Q: What are the target and the starting design, and how do they sit together?

A: The target is a bacterial protein containing a thiamine pyrophosphate enzyme N-terminal TPP-binding domain.

Target sequence: MVEKILDALNAHNINMATGVPDGWIVPIINGLSNDDRFDYIAAAREEECFGIAAGIAMSGKRVLVVMQNSGFLNSVGAYTTLCQKYQTPFVCLIAHRGGINDANGYDPNKYRSFEAITRGMNLFVHETTWETIATDIPKAMARSEGAGEPSFVTLTDRPAS

Starting 92-residue minibinder: MKRIREVVEELFKDGSPEQRELVELLLDLIEEEIEIKEEQEEDDDDDDDDEKEELKEKFEEALEKLAELSADNIKEGAGVYLLFSFFESKVS

Here is the predicted structure of the unmutated complex.
Amino acid sequence: MVEKILDALNAHNINMATGVPDGWIVPIINGLSNDDRFDYIAAAREEECFGIAAGIAMSGKRVLVVMQNSGFLNSVGAYTTLCQKYQTPFVCLIAHRGGINDANGYDPNKYRSFEAITRGMNLFVHETTWETIATDIPKAMARSEGAGEPSFVTLTDRPAS
Amino acid sequence: MKRIREVVEELFKDGSPEQRELVELLLDLIEEEIEIKEEQEEDDDDDDDDEKEELKEKFEEALEKLAELSADNIKEGAGVYLLFSFFESKVS
Repeated sequence: MVEKILDALNAHNINMATGVPDGWIVPIINGLSNDDRFDYIAAAREEECFGIAAGIAMSGKRVLVVMQNSGFLNSVGAYTTLCQKYQTPFVCLIAHRGGINDANGYDPNKYRSFEAITRGMNLFVHETTWETIATDIPKAMARSEGAGEPSFVTLTDRPAS
Repeated sequence: MKRIREVVEELFKDGSPEQRELVELLLDLIEEEIEIKEEQEEDDDDDDDDEKEELKEKFEEALEKLAELSADNIKEGAGVYLLFSFFESKVS
């Protein structure tokens, strides 16, 4: 599963990534960190990811950003200032926690706030699955480059065990 | 380079003279890195590896100073991360 995702990223020249870990996306982060085809830049805080992503995008390279939904909520200011204002293309993979499928904690406020805020910001948000993510991320990257703005891809369930 | 220079200068437009001097130094170091990489692609000269390492050390030192001066400003802090990641992506 993770190897298929990594192969798809590499095939589409998405060789740089940054993020903050979450239990659902840790397998992807570990895969990126342990594979010489990729340069994963761990961030201490989610707002740092958007500065990192903007710099990579301006250099002409593709980047995958990974974080939890609450991490995006904490970083809206950095996102609007850096990524939205300067129209930097990239894909942000979101662990969309707090919904009905989150076994560790049902937190509808976090879930609904992400939905409301991203809708209010007119962001491109596409729900993906673990079965289609290897196709959905490259498609979102192409959309992001065509539109001149980031694309968001959300996972609403944990990886299969 | 033209786009990143414009963006970074805008992010630091209200910065101190020291901050703006560091920004110009960092941008010049990025341009130098790009020139070294272009030379390396045209010939296979191992001397460029030592030059790249020295340039990276200069970049990191200047960036660290800028980060300290920019710690309390959201726009300037964002500029620091942007400069860092742009340089890292060109080195790779």

All structures and outcomes here come from computation, not from measured binding. The binder's fourth helix lays Tyr81, Leu82, Ser85 and Phe86 along the target helix spanning Glu48 to Ser59. From its first helix, Arg3, Val7 and Leu11 reach a patch formed by target Met58, Leu82 and Tyr86.

Q: What does the first round, Tyr81→Lys + Phe84→Ile + Phe86→Gln, do?

A: It is predicted to be tolerated, but is not kept. Binder Tyr81 hydrogen-bonds to target Glu48, and Phe86 rests on target Gly55, Met58 and Ser59. Their replacements lose those contacts, and Ile84 finds no steady partner. The binder adopts a different pose, so this says little about what the original one tolerates.

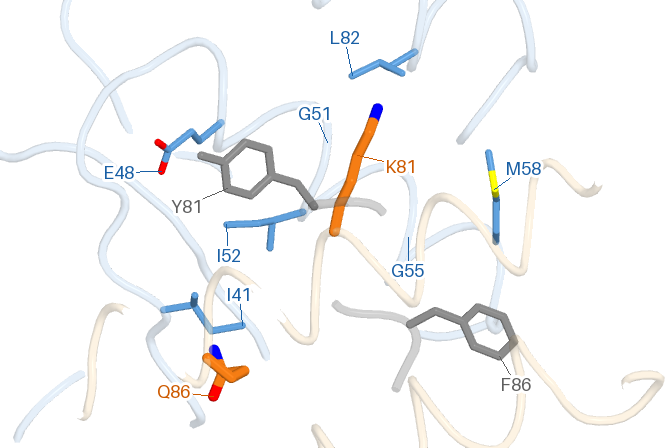
Binder Tyr81→Lys and Phe86→Gln near target Glu48, Gly55 and Met58, with old side chains gray, new ones orange and target residues blue. In every panel, a dashed line is a polar contact in that particular model; only those that persist from model to model count as bonds in the text.

Q: What about Leu82→Asp + Ser85→Met?

A: The pair is predicted to diminish binding greatly, and no reliable pose emerges. Binder Leu82 had covered target Ala54, Gly55 and Met58, while Ser85 hydrogen-bonded to the backbone of target Ile52. A buried charge and a longer side chain could each disrupt this close fit.

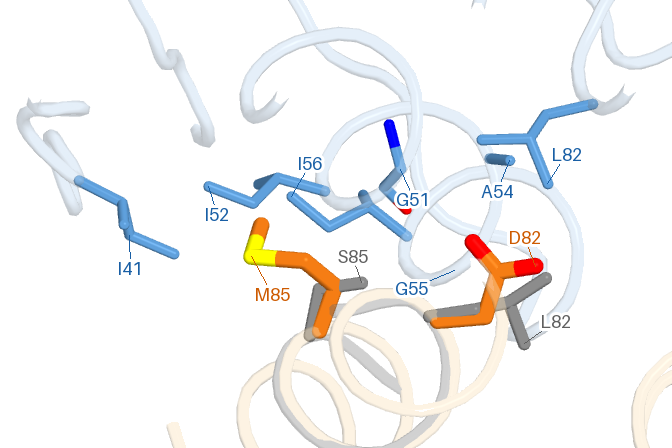
Leu82→Asp and Ser85→Met laid onto the earlier pose, beside target Ile52, Ala54 and Gly55.

Q: And Glu10→Asn + Ala78→Glu?

A: This is predicted to be damaging, with the placement left uncertain. Binder Glu10 only grazed the target, but Ala78 sat against target Leu82. A carboxylate probably suits that greasy neighbor poorly, though the substitutions are not separated.

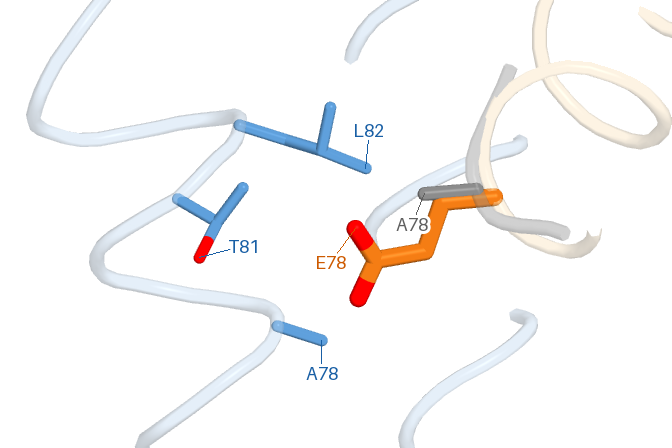
Binder Ala78→Glu with target Ala78, Thr81 and Leu82.

Q: How does Val7→Met + Glu10→Trp + Leu11→Phe + Tyr81→Ile fare?

A: It is predicted to be severely damaging. Binder Val7 had nestled against target Met58 and Tyr86, and Leu11 against target Leu82. Three larger side chains may crowd this face, while Ile81 cannot make tyrosine's hydrogen bond. Without a dependable pose, the cause stays open.

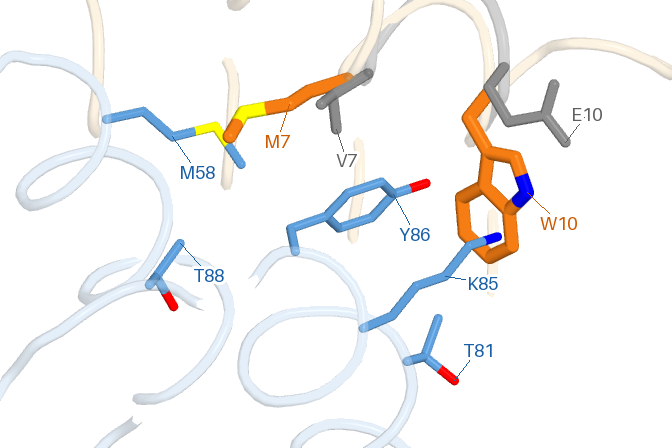
Val7→Met and Glu10→Trp superimposed on the earlier pose, near target Met58, Lys85 and Tyr86.

Q: What happens with Glu10→Lys + Leu82→Ala + Ser85→Ala?

A: Predicted binding is about unchanged, so the starting design remains the current lead. Binder Lys10 stays peripheral, and Ala82 keeps only light contact. Ala85 gives up the hydrogen bond but fits against target Ile52, Gly55 and Ile56, and binder Ile4 gains contact with target Met58. Small residues seem acceptable at 82 and 85.

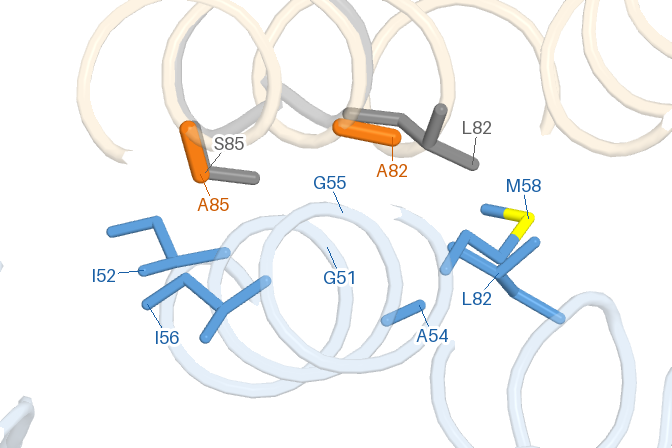
Ser85→Ala and Leu82→Ala facing target Ile52, Gly55, Ile56 and Met58.

Q: And Ser85→Tyr + Phe86→Tyr?

A: Together they are predicted to diminish binding, leaving no trustworthy pose. Binder Ser85 lay tight against target Ile52 and Ile56, where a ring may not fit. The change at 86 adds only a hydroxyl, so crowding at 85 is the likelier explanation.

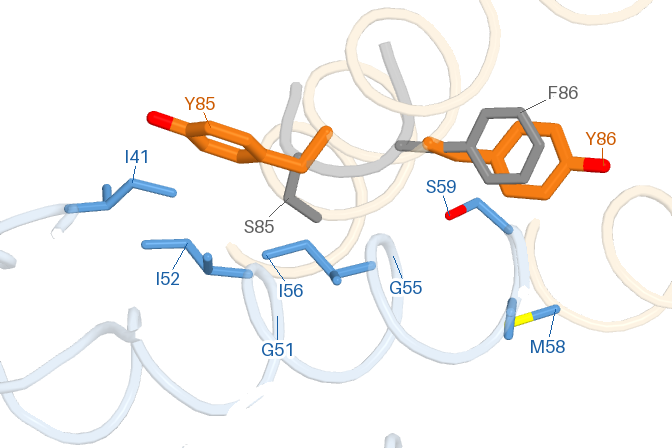
Ser85→Tyr and Phe86→Tyr with target Ile52, Ile56, Met58 and Ser59.

Q: What does Glu10→Met do alone?

A: It is predicted to be neutral and is not carried forward. Like glutamate, the binder's methionine only brushes target Lys85 and Tyr86, suggesting that this edge position contributes little.

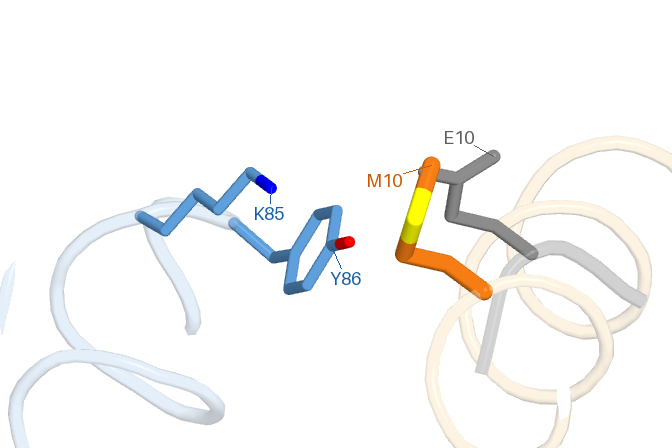
Glu10→Met beside target Lys85 and Tyr86.

Q: What about Ala78→Leu?

A: It is predicted to boost binding greatly, and this design becomes the current lead. Alanine reached only target Leu82, whereas leucine also reaches target Ala78. The larger nonpolar side chain probably fills space that alanine left empty.

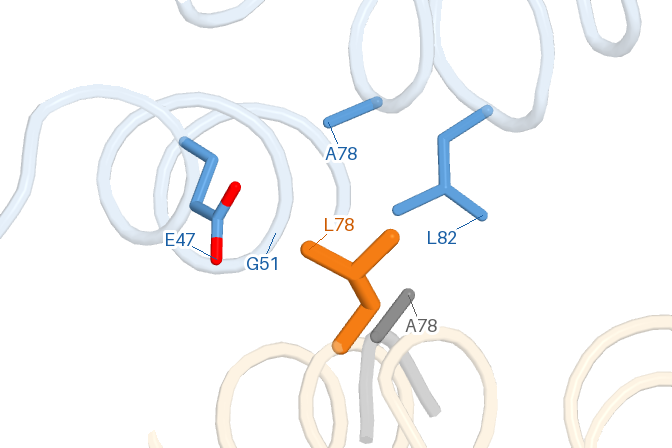
Binder Ala78→Leu among target Glu47, Gly51, Ala78 and Leu82.

Q: How does Leu82→Thr + Ser85→Gly compare with that lead?

A: The pair is predicted to be advantageous and is kept. Binder Thr82 covers less surface than leucine, but hydrogen-bonds to the backbone of target Gly51 and still meets Met58. Gly85 loses serine's hydrogen bonds, while binder Phe84, Glu88 and Ser89 gain contact with target Ile52, Ile41 and Ile56, respectively. Smaller residues may let the helices settle closer.

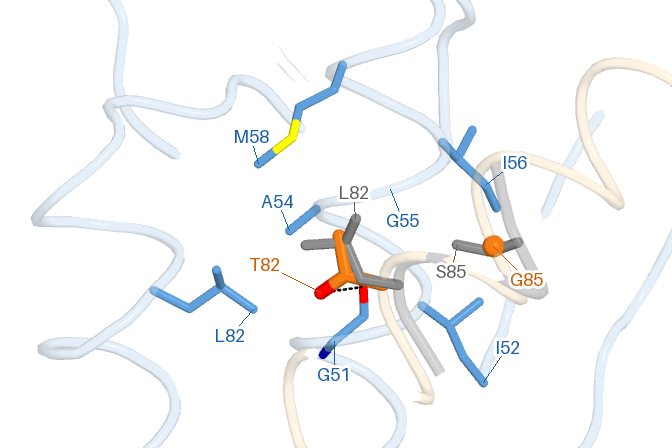
Leu82→Thr and Ser85→Gly along target Gly51, Ile52, Gly55 and Met58.

Q: And Tyr81→Asn + Phe86→Tyr + Ser89→Ala?

A: These are predicted to boost binding and give a new lead. Binder Asn81 stays against target Glu48 and Gly51 without tyrosine's hydrogen bond, and Tyr86 keeps phenylalanine's partners. Ala89 loses the hydrogen bond to target Ser59, but retains packing on Met16 and Ile56 and a backbone bond to Lys61. Elsewhere, binder Ile4 and Thr82 gain contacts and Phe84 leaves target Ile52. The contacts do not clearly explain the gain, but accepting Tyr86 here further implicates Tyr85 in the earlier loss.

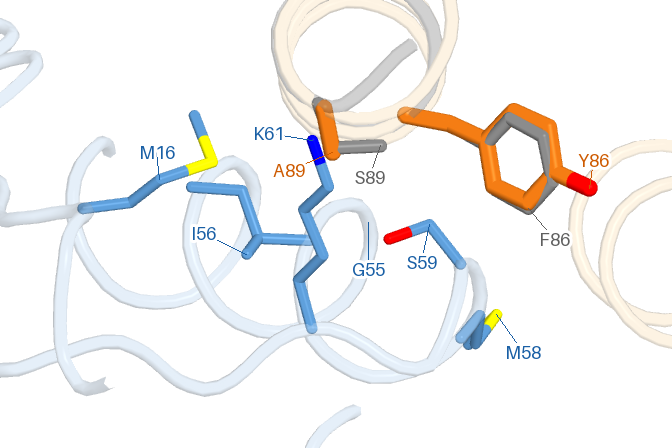
Ser89→Ala and Phe86→Tyr near target Met16, Ile56, Met58, Ser59 and Lys61.

Q: What does Ile4→Leu do?

A: It is predicted to be tolerated, and the lead keeps Ile4. Leucine touches target Met58 more lightly than isoleucine does, apparently at little cost.

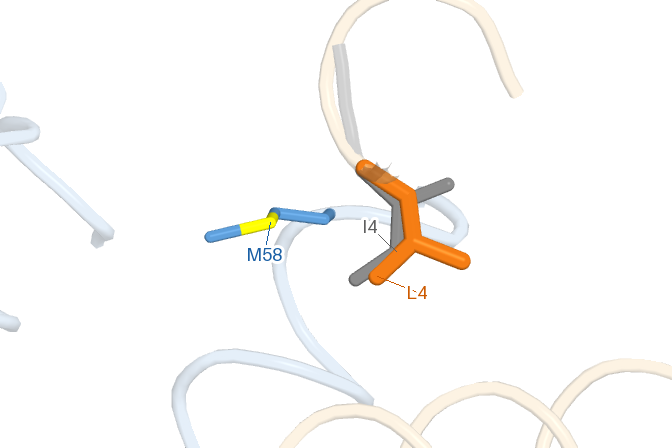
Ile4→Leu next to target Met58.

Q: What about Glu10→Gly + Leu78→Phe + Phe84→Leu + Glu88→Arg?

A: Predicted binding stays about level, and none is kept. Binder Phe78 reaches further, to target residues including Phe50, Ala54 and Cys83. Arg88 replaces a like-charge pairing with a salt bridge to target Asp39, Leu84 shifts to target Ile52, and Gly10 has no steady contact. However, binder Ile4 and Lys75 lose their packing and Lys90 its hydrogen bond, so gains and losses may cancel.

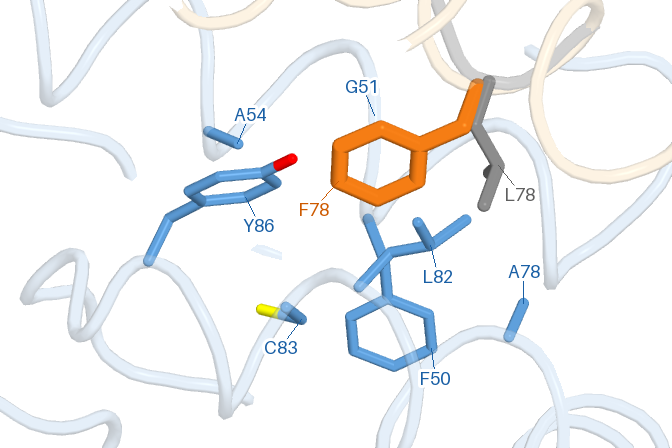
Leu78→Phe among target Phe50, Ala54, Leu82, Cys83 and Tyr86.

Q: And Glu88→Met alone?

A: It is predicted to make little difference, so the lead stands. Methionine keeps the contact with target Ile41 and removes the negative charge near Asp39, while binder Phe84 moves from target Ile41 to Ile52. That repulsion seems to cost little.

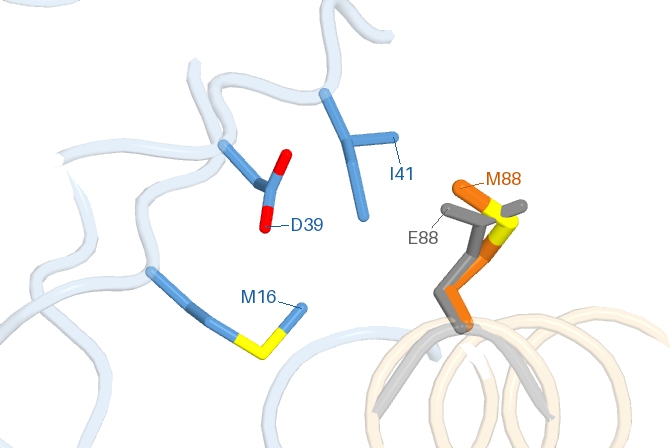
Glu88→Met near target Met16, Asp39 and Ile41.

Q: How does Glu10→Arg + Ala89→Glu fare?

A: It is predicted to diminish binding sharply. Binder Arg10 remains at the rim, but Glu89 loses alanine's packing on target Met16 and Ile56 and its backbone bond to Lys61, which it now only skims. A larger, charged residue probably cannot occupy this snug site, although it is not tested alone.

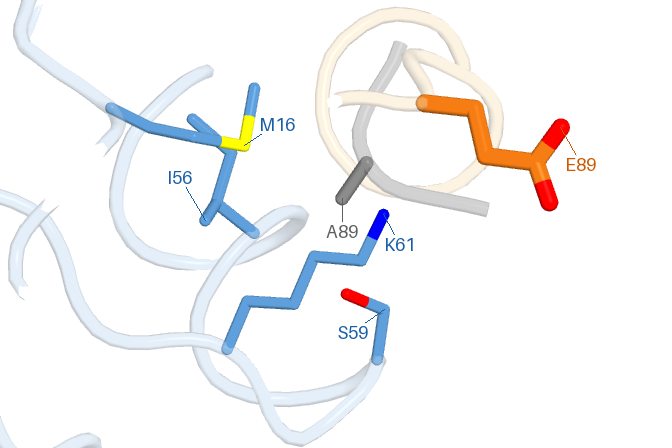
Ala89→Glu with target Met16, Ile56, Ser59 and Lys61.

Q: What happens with Asp48→Leu + Ile74→Met + Glu88→Met + Lys90→Met?

A: The set is predicted to be advantageous and is adopted. Binder Met74 reaches target Gly77, where isoleucine had no steady contact. Met88 lies on target Ile41, and Phe84 regains target Ile52. Met90 stays on target Ser59 without lysine's hydrogen bond, and Leu48 remains outside the interface. Since Met88 alone was neutral, the gain probably involves the others, perhaps Met74.

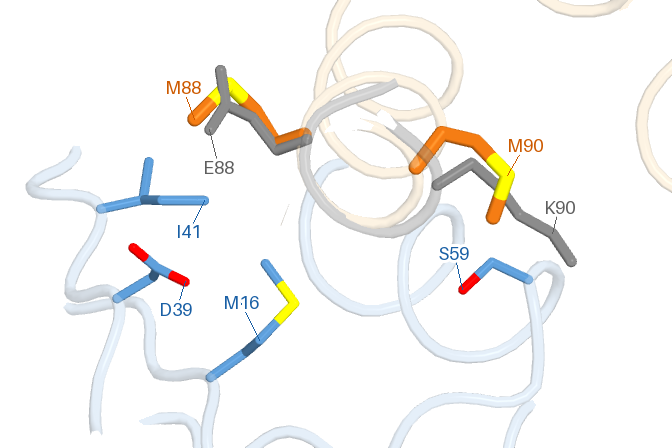
Glu88→Met and Lys90→Met beside target Met16, Asp39, Ile41 and Ser59.

Q: Which design is best overall?

A: This last one, which has a confidently modelled interface and is predicted to bind far better than the start. It carries Asp48→Leu + Ile74→Met + Ala78→Leu + Tyr81→Asn + Leu82→Thr + Ser85→Gly + Phe86→Tyr + Glu88→Met + Ser89→Ala + Lys90→Met.

Final sequence: MKRIREVVEELFKDGSPEQRELVELLLDLIEEEIEIKEEQEEDDDDDLDDEKEELKEKFEEALEKLAELSADNMKEGLGVNTLFGYFMAMVS

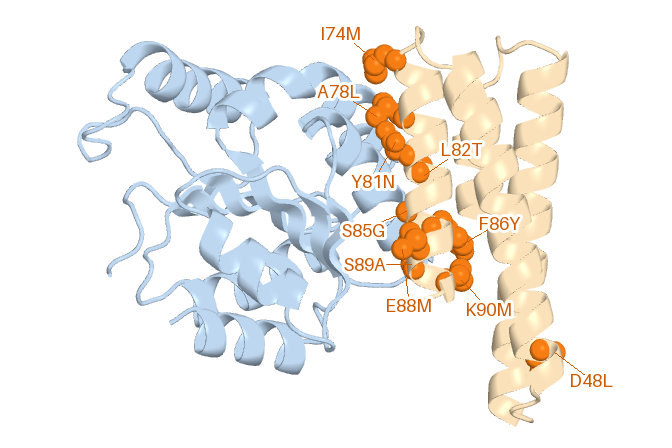
The whole final complex, with the target pale blue, the binder pale orange and side chains that differ from the start as orange spheres.

Q: What does this target want from a binder?

A: The predictions favor a closely seated, largely nonpolar fourth helix. The clearest preference is for a sizeable hydrophobic residue at binder position 78, with leucine against target Ala78 and Leu82.

Evidence from combined substitutions favors compact residues along the target helix: Asn81, Thr82 bonding to the backbone of target Gly51, Gly85, and Ala89 against target Met16 and Ile56. An aromatic ring at binder position 86 covers target Gly55, Met58 and Ser59. Methionines at 74, 88 and 90 suit the margins, while binder Arg3, Ile4 and Val7 hold the patch around target Met58 and Tyr86.

The predictions argue against acidic residues at binder positions 78, 82 and 89, bulk at 85, and possibly enlarging several first-helix residues at once, though each warning comes from a round with multiple substitutions.